The target is 6-phosphogluconolactonase from Fusobacteriaceae.

Target sequence: MVIKTRNEKDLFDRSAEIFMEEYKNYLSEKGSFSVALSGGNTPKELFKRLVKMEINWENVEIFMVDERYLPPTHVDSNNRLLWDNLFSKINIPIENIKTIKYMESLEISRLEYEKEVEDFIKGKKKSFDFIVLGMGKDGHTASLFSDNLDMEGTVVPSLEGKDHKYNRISLGLGVINSCRKKLFILKNDKKEILELVLSGKKFPASFVKGNVIYIINEEDK

Starting minibinder sequence: KNVEEYLQLFMELMEKPDDGLPDLWKEVKAEVKRLKNSTDPDDRQAYFYLKQIFAGLTSLLKRVEAQ

All structures and binding effects described here come from computation, not measurement.

The complex of the target and the binder bearing D to E at position 43 is predicted to be about as tight as with the starting sequence. Neither acidic side chain makes steady contact with the target from this spot in helix 3. The starting binder remains the parent sequence, the best so far and the one to which changes are made.

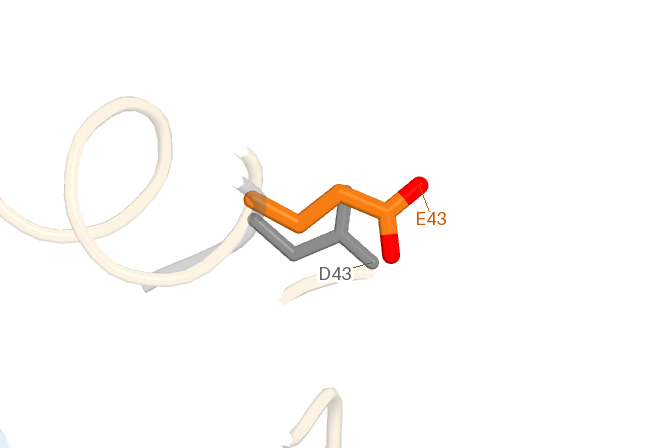
D to E at binder position 43, with the old side chain gray and the new one orange; target residues, blue in close-ups, are too distant to appear. Throughout, dashed lines are the polar contacts of just the one model drawn; only those that persist from model to model count as bonds in the text.

Let's talk about Q to L at position 52, in helix 3. It is predicted to help binding. The glutamine lies against target P72 and T99 and hydrogen-bonds to T99. The leucine touches target P72, N79 and K101, and its backbone hydrogen-bonds to that of target Y102. These contacts may outweigh the loss of T99, which binder F48 also stops touching. This design becomes the parent sequence.

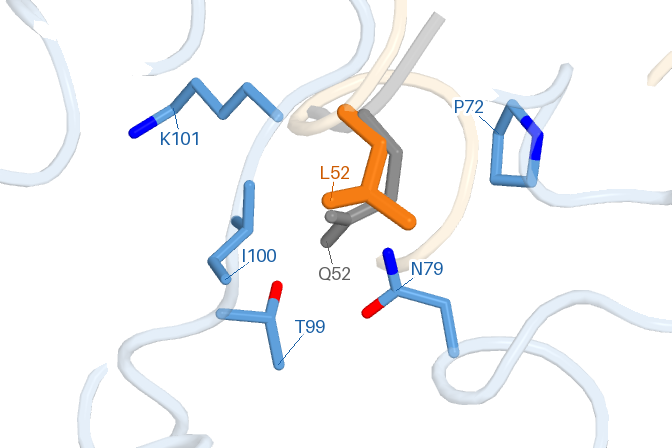
Q to L at binder position 52, with target P72, N79, T99 and K101.

F to L at position 48 greatly weakens predicted binding. In helix 3, the phenylalanine nestles among target W83, F87, I94 and I97, whereas the leucine design cannot be placed reliably on the target. Leucine is also hydrophobic, but probably cannot fill this patch as the larger, flat ring does. F48 stays.

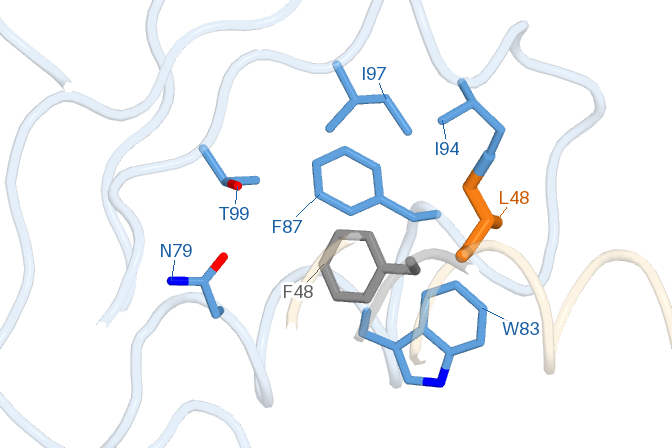
F to L at binder position 48, with target W83, F87, I94 and I97.

Swapped into the parent sequence, L to F at position 52 impairs modelled binding. The ring still meets target P72, N79 and K101, but the backbone bond to target Y102 disappears. Binder I53 also loses target P72, although binder F48 regains target T99. The extra bulk may nudge the helix out of position, and the parent keeps L52.

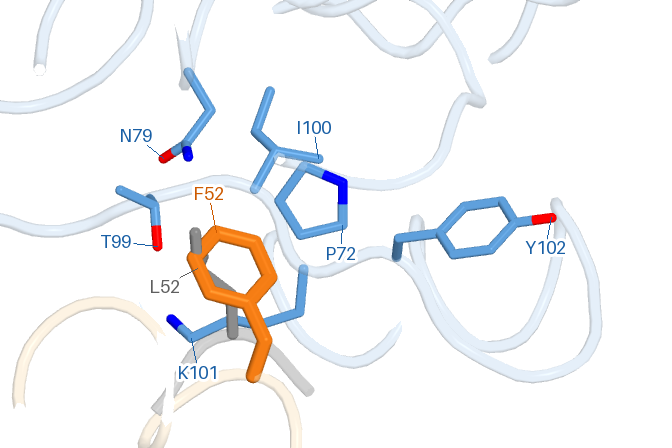
L to F at binder position 52, with target P72, N79, K101 and Y102.

The predicted outcome for Y to F at position 47 with Y to W at position 49 is a large loss against the parent sequence. In helix 3, binder Y47 rests on target I94 and E95 and hydrogen-bonds to E95, while binder Y49 covers target P72, T73 and W83. The design has no dependable bound structure and is dropped. The missing hydroxyl at 47, the larger ring at 49 or both could be responsible.

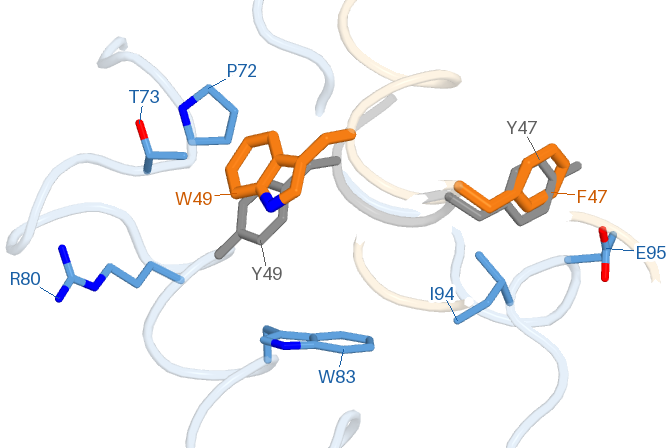
Y to F at binder position 47 and Y to W at 49, overlaid on the parent's pose, with target P72, T73, W83, I94 and E95.

With Y to L at position 49, the complex is expected to be far looser than with the parent sequence. The tyrosine's fit against target P72, T73 and W83 gives way to an uncertain placement of the binder. Aromatic rings pack well against proline and tryptophan, and leucine may lack the breadth to do the same here. Y49 stays.

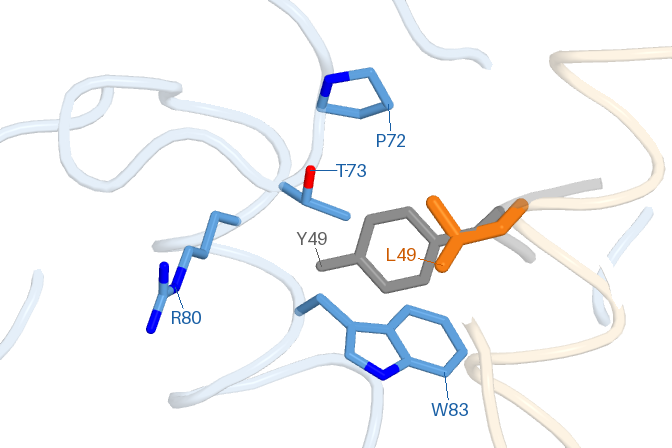
Y to L at binder position 49, with target P72, T73, R80 and W83.

Consider K to Y at position 36 together with F to L at position 48. The pair is predicted to hurt binding badly. In the parent, K36 in helix 2 leans on target E95 and F48 occupies the target's hydrophobic patch; the new design finds no convincing fit and is set aside. Leucine at 48 is already very costly alone, and tyrosine at 36 does not rescue it.

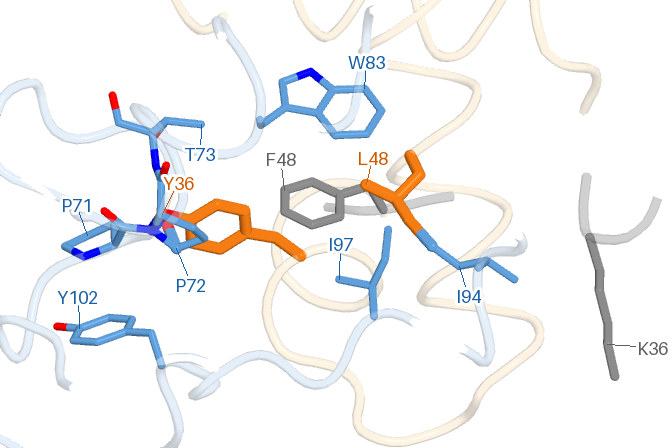
K to Y at binder position 36 and F to L at 48, with target P72, W83, I94, I97 and Y102.

K to E at position 36 plus K to F at position 51 sharply weakens computed binding. Binder K36 contacts target E95, while K51 in helix 3 only grazes target I94, E95 and K101. Removing two positive charges and adding a negative one near E95 may be unfavorable, but there is no trustworthy pose to confirm this, and neither change is isolated. Both lysines stay.

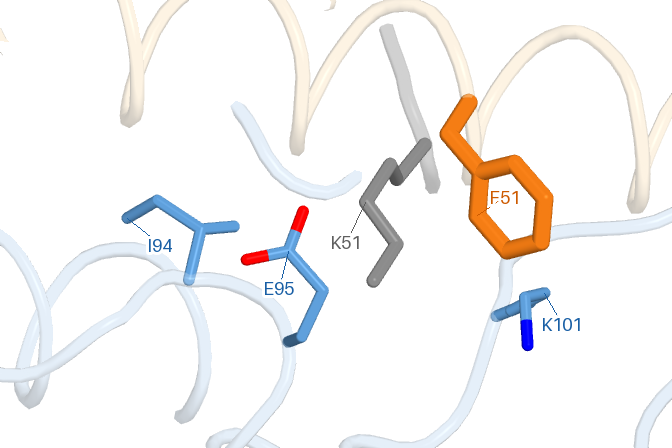
K to F at binder position 51, overlaid on the parent's pose, with target I94, E95 and K101.

Introduced together into the parent sequence, F to V at position 48 and L to A at position 52 severely impair predicted binding. Both shrink side chains that meet the target, F48 at the hydrophobic patch and L52 at target P72, N79 and K101. No clear bound arrangement emerges, plausibly because too much packing is removed. Neither change is kept.

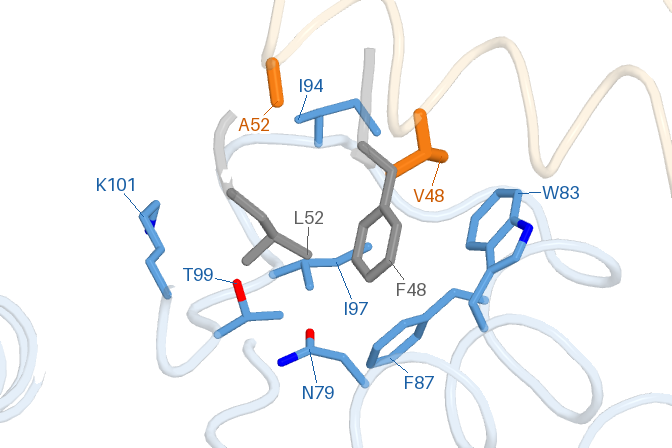
F to V at binder position 48 and L to A at 52, with target N79, W83, F87, I94, I97 and K101.

Compared with the parent sequence, the predicted outcome for F to Y at position 10 is a large gain. The phenylalanine in helix 1 has no lasting target contact, but tyrosine adds a hydroxyl and hydrogen-bonds to the backbone of target Y102. Binder E4 now touches and hydrogen-bonds to target T73, and binder L7 meets target P72. Anchoring helix 1 seems to outweigh what binder K36, F48 and L52 lose with target E95, I97 and N79, respectively. This design is the new parent.

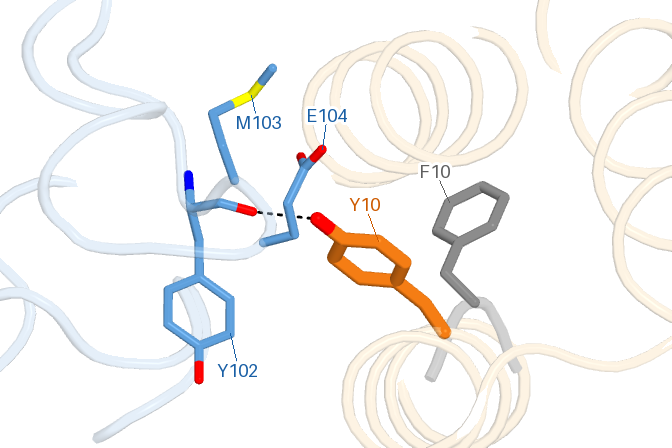
F to Y at binder position 10, the old binder overlaid on the new pose, with target Y102, M103 and E104.

The binder bearing Q to K at position 45 is predicted to hold the target about as tightly as the parent sequence does. Both side chains lie against target W83 from helix 3, probably through their similar hydrocarbon stems. Q45 stays.

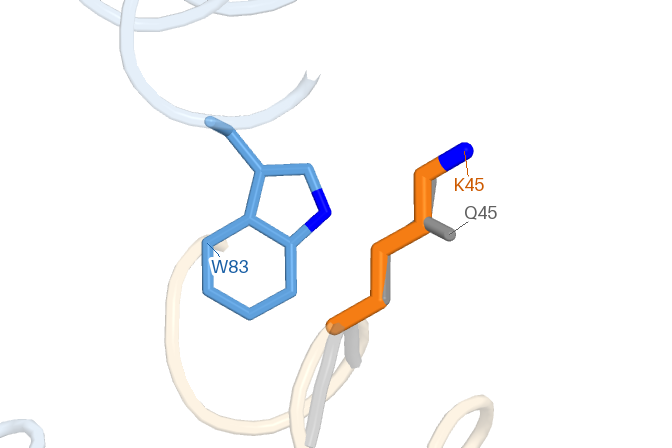
Q to K at binder position 45, with target W83.

Let's look at K to M at position 1 with L to Q at position 52. Together they are predicted to help binding. Position 1, in a loop, has no steady target contact either way. Binder L52 now touches only target P72 and K101, without its earlier backbone bond. Glutamine hydrogen-bonds to target N79 and T99 and lies against T99 and K101, while binder F48 regains target I97. This reverses an earlier favorable change, so glutamine may suit these polar neighbors better once Y10 is present, though a contribution from M1 cannot be excluded. Both changes enter the parent sequence.

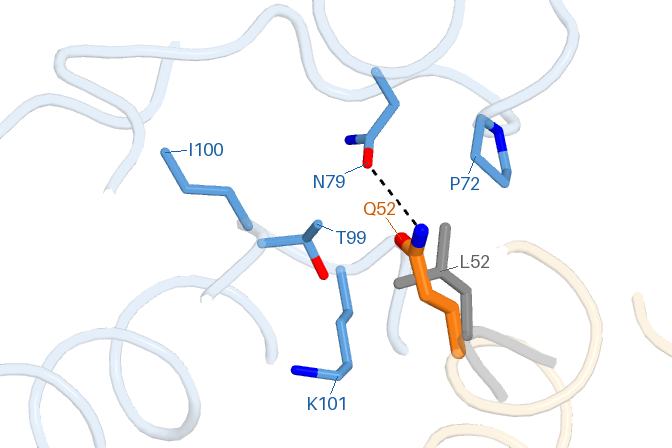
L to Q at binder position 52, with target P72, N79, T99 and K101.

Q to E at position 45 leaves predicted binding essentially unchanged. Glutamate keeps the contact with target W83 and adds a salt bridge to target R80, but sits close to the target's negatively charged D84. Attraction and repulsion may cancel. The parent keeps Q45.

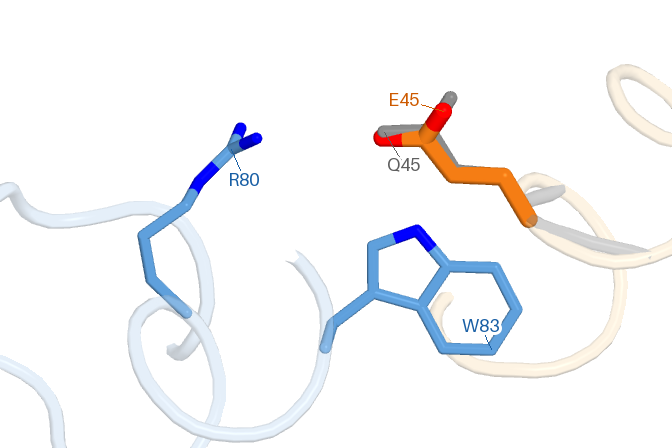
Q to E at binder position 45, with target R80 and W83.

Swapped into the parent sequence, F to I at position 48 and L to A at position 60 greatly impair modelled binding. Where F48 reaches target W83, F87, I94, I97 and T99, isoleucine reaches only W83. Binder Y47 also loses target E95, and binder M14 loses target Y102. Farther along helix 3, L60 only brushes target E104, while A60 forms a backbone hydrogen bond to it. Binder Y10, R44 and Q52 gain packing with target Y102, I94 and P72, respectively. The underfilled hydrophobic patch is the likeliest cause of the loss, though the changes are not tested separately. Neither is kept.

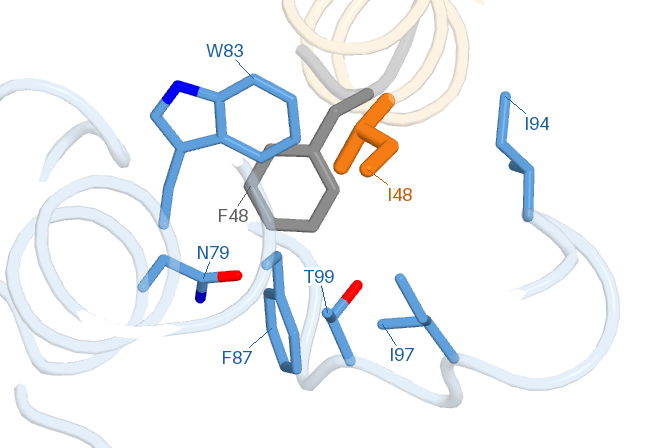
F to I at binder position 48, with target W83, F87, I94, I97 and T99.

The computed outcome for Q to K at position 45, now against the updated parent sequence, is a wash. Lysine rests on target W83 as glutamine does, and binder Y49 loses its own contact with W83 at no evident cost. Q45 stays.

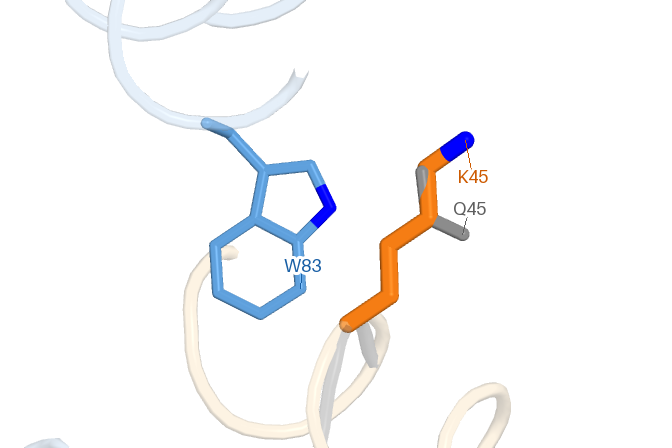
Q to K at binder position 45, beside target W83.

The best design overall carries K to M at position 1 and F to Y at position 10, with position 52 back at its original Q. It is predicted to bind far better than the starting binder, and its interface is modelled with confidence.

Final sequence: MNVEEYLQLYMELMEKPDDGLPDLWKEVKAEVKRLKNSTDPDDRQAYFYLKQIFAGLTSLLKRVEAQ

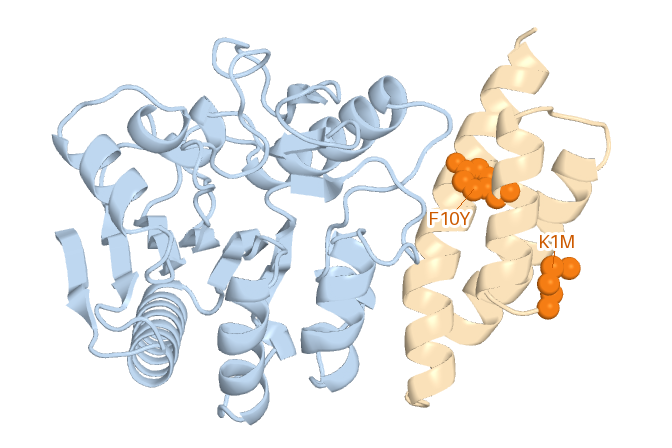
The whole final complex, with the target pale blue, the binder pale orange and the side chains that differ from the start as orange spheres.

Against this target, the predictions favor a binder that engages with both helix 3 and helix 1. Helix 3 needs a large aromatic side chain at position 48, where F fills the patch of target W83, F87, I94 and I97. It is flanked by Y49 on target P72, T73 and W83, and by Y47 on target I94 and E95. Helix 1 does best with Y10 bonded to the backbone of target Y102, supported by E4 at target T73 and by hydrophobic L7, M11 and M14 along the target's loops. Binder R44 bonds to the backbone of target I92, and binder S59 and R63 pair with target E104, though these supporting positions are untested.

The preference at binder position 52 appears to depend on context: L is favored alongside F10, and Q alongside Y10 and M1. Position 45 accepts Q, K or E, and position 43 accepts D or E. The predictions argue against smaller aliphatic side chains at 48 or 49 and against F in place of L at 52. They also disfavor F47 with W49 and E36 with F51, each tested only as a pair.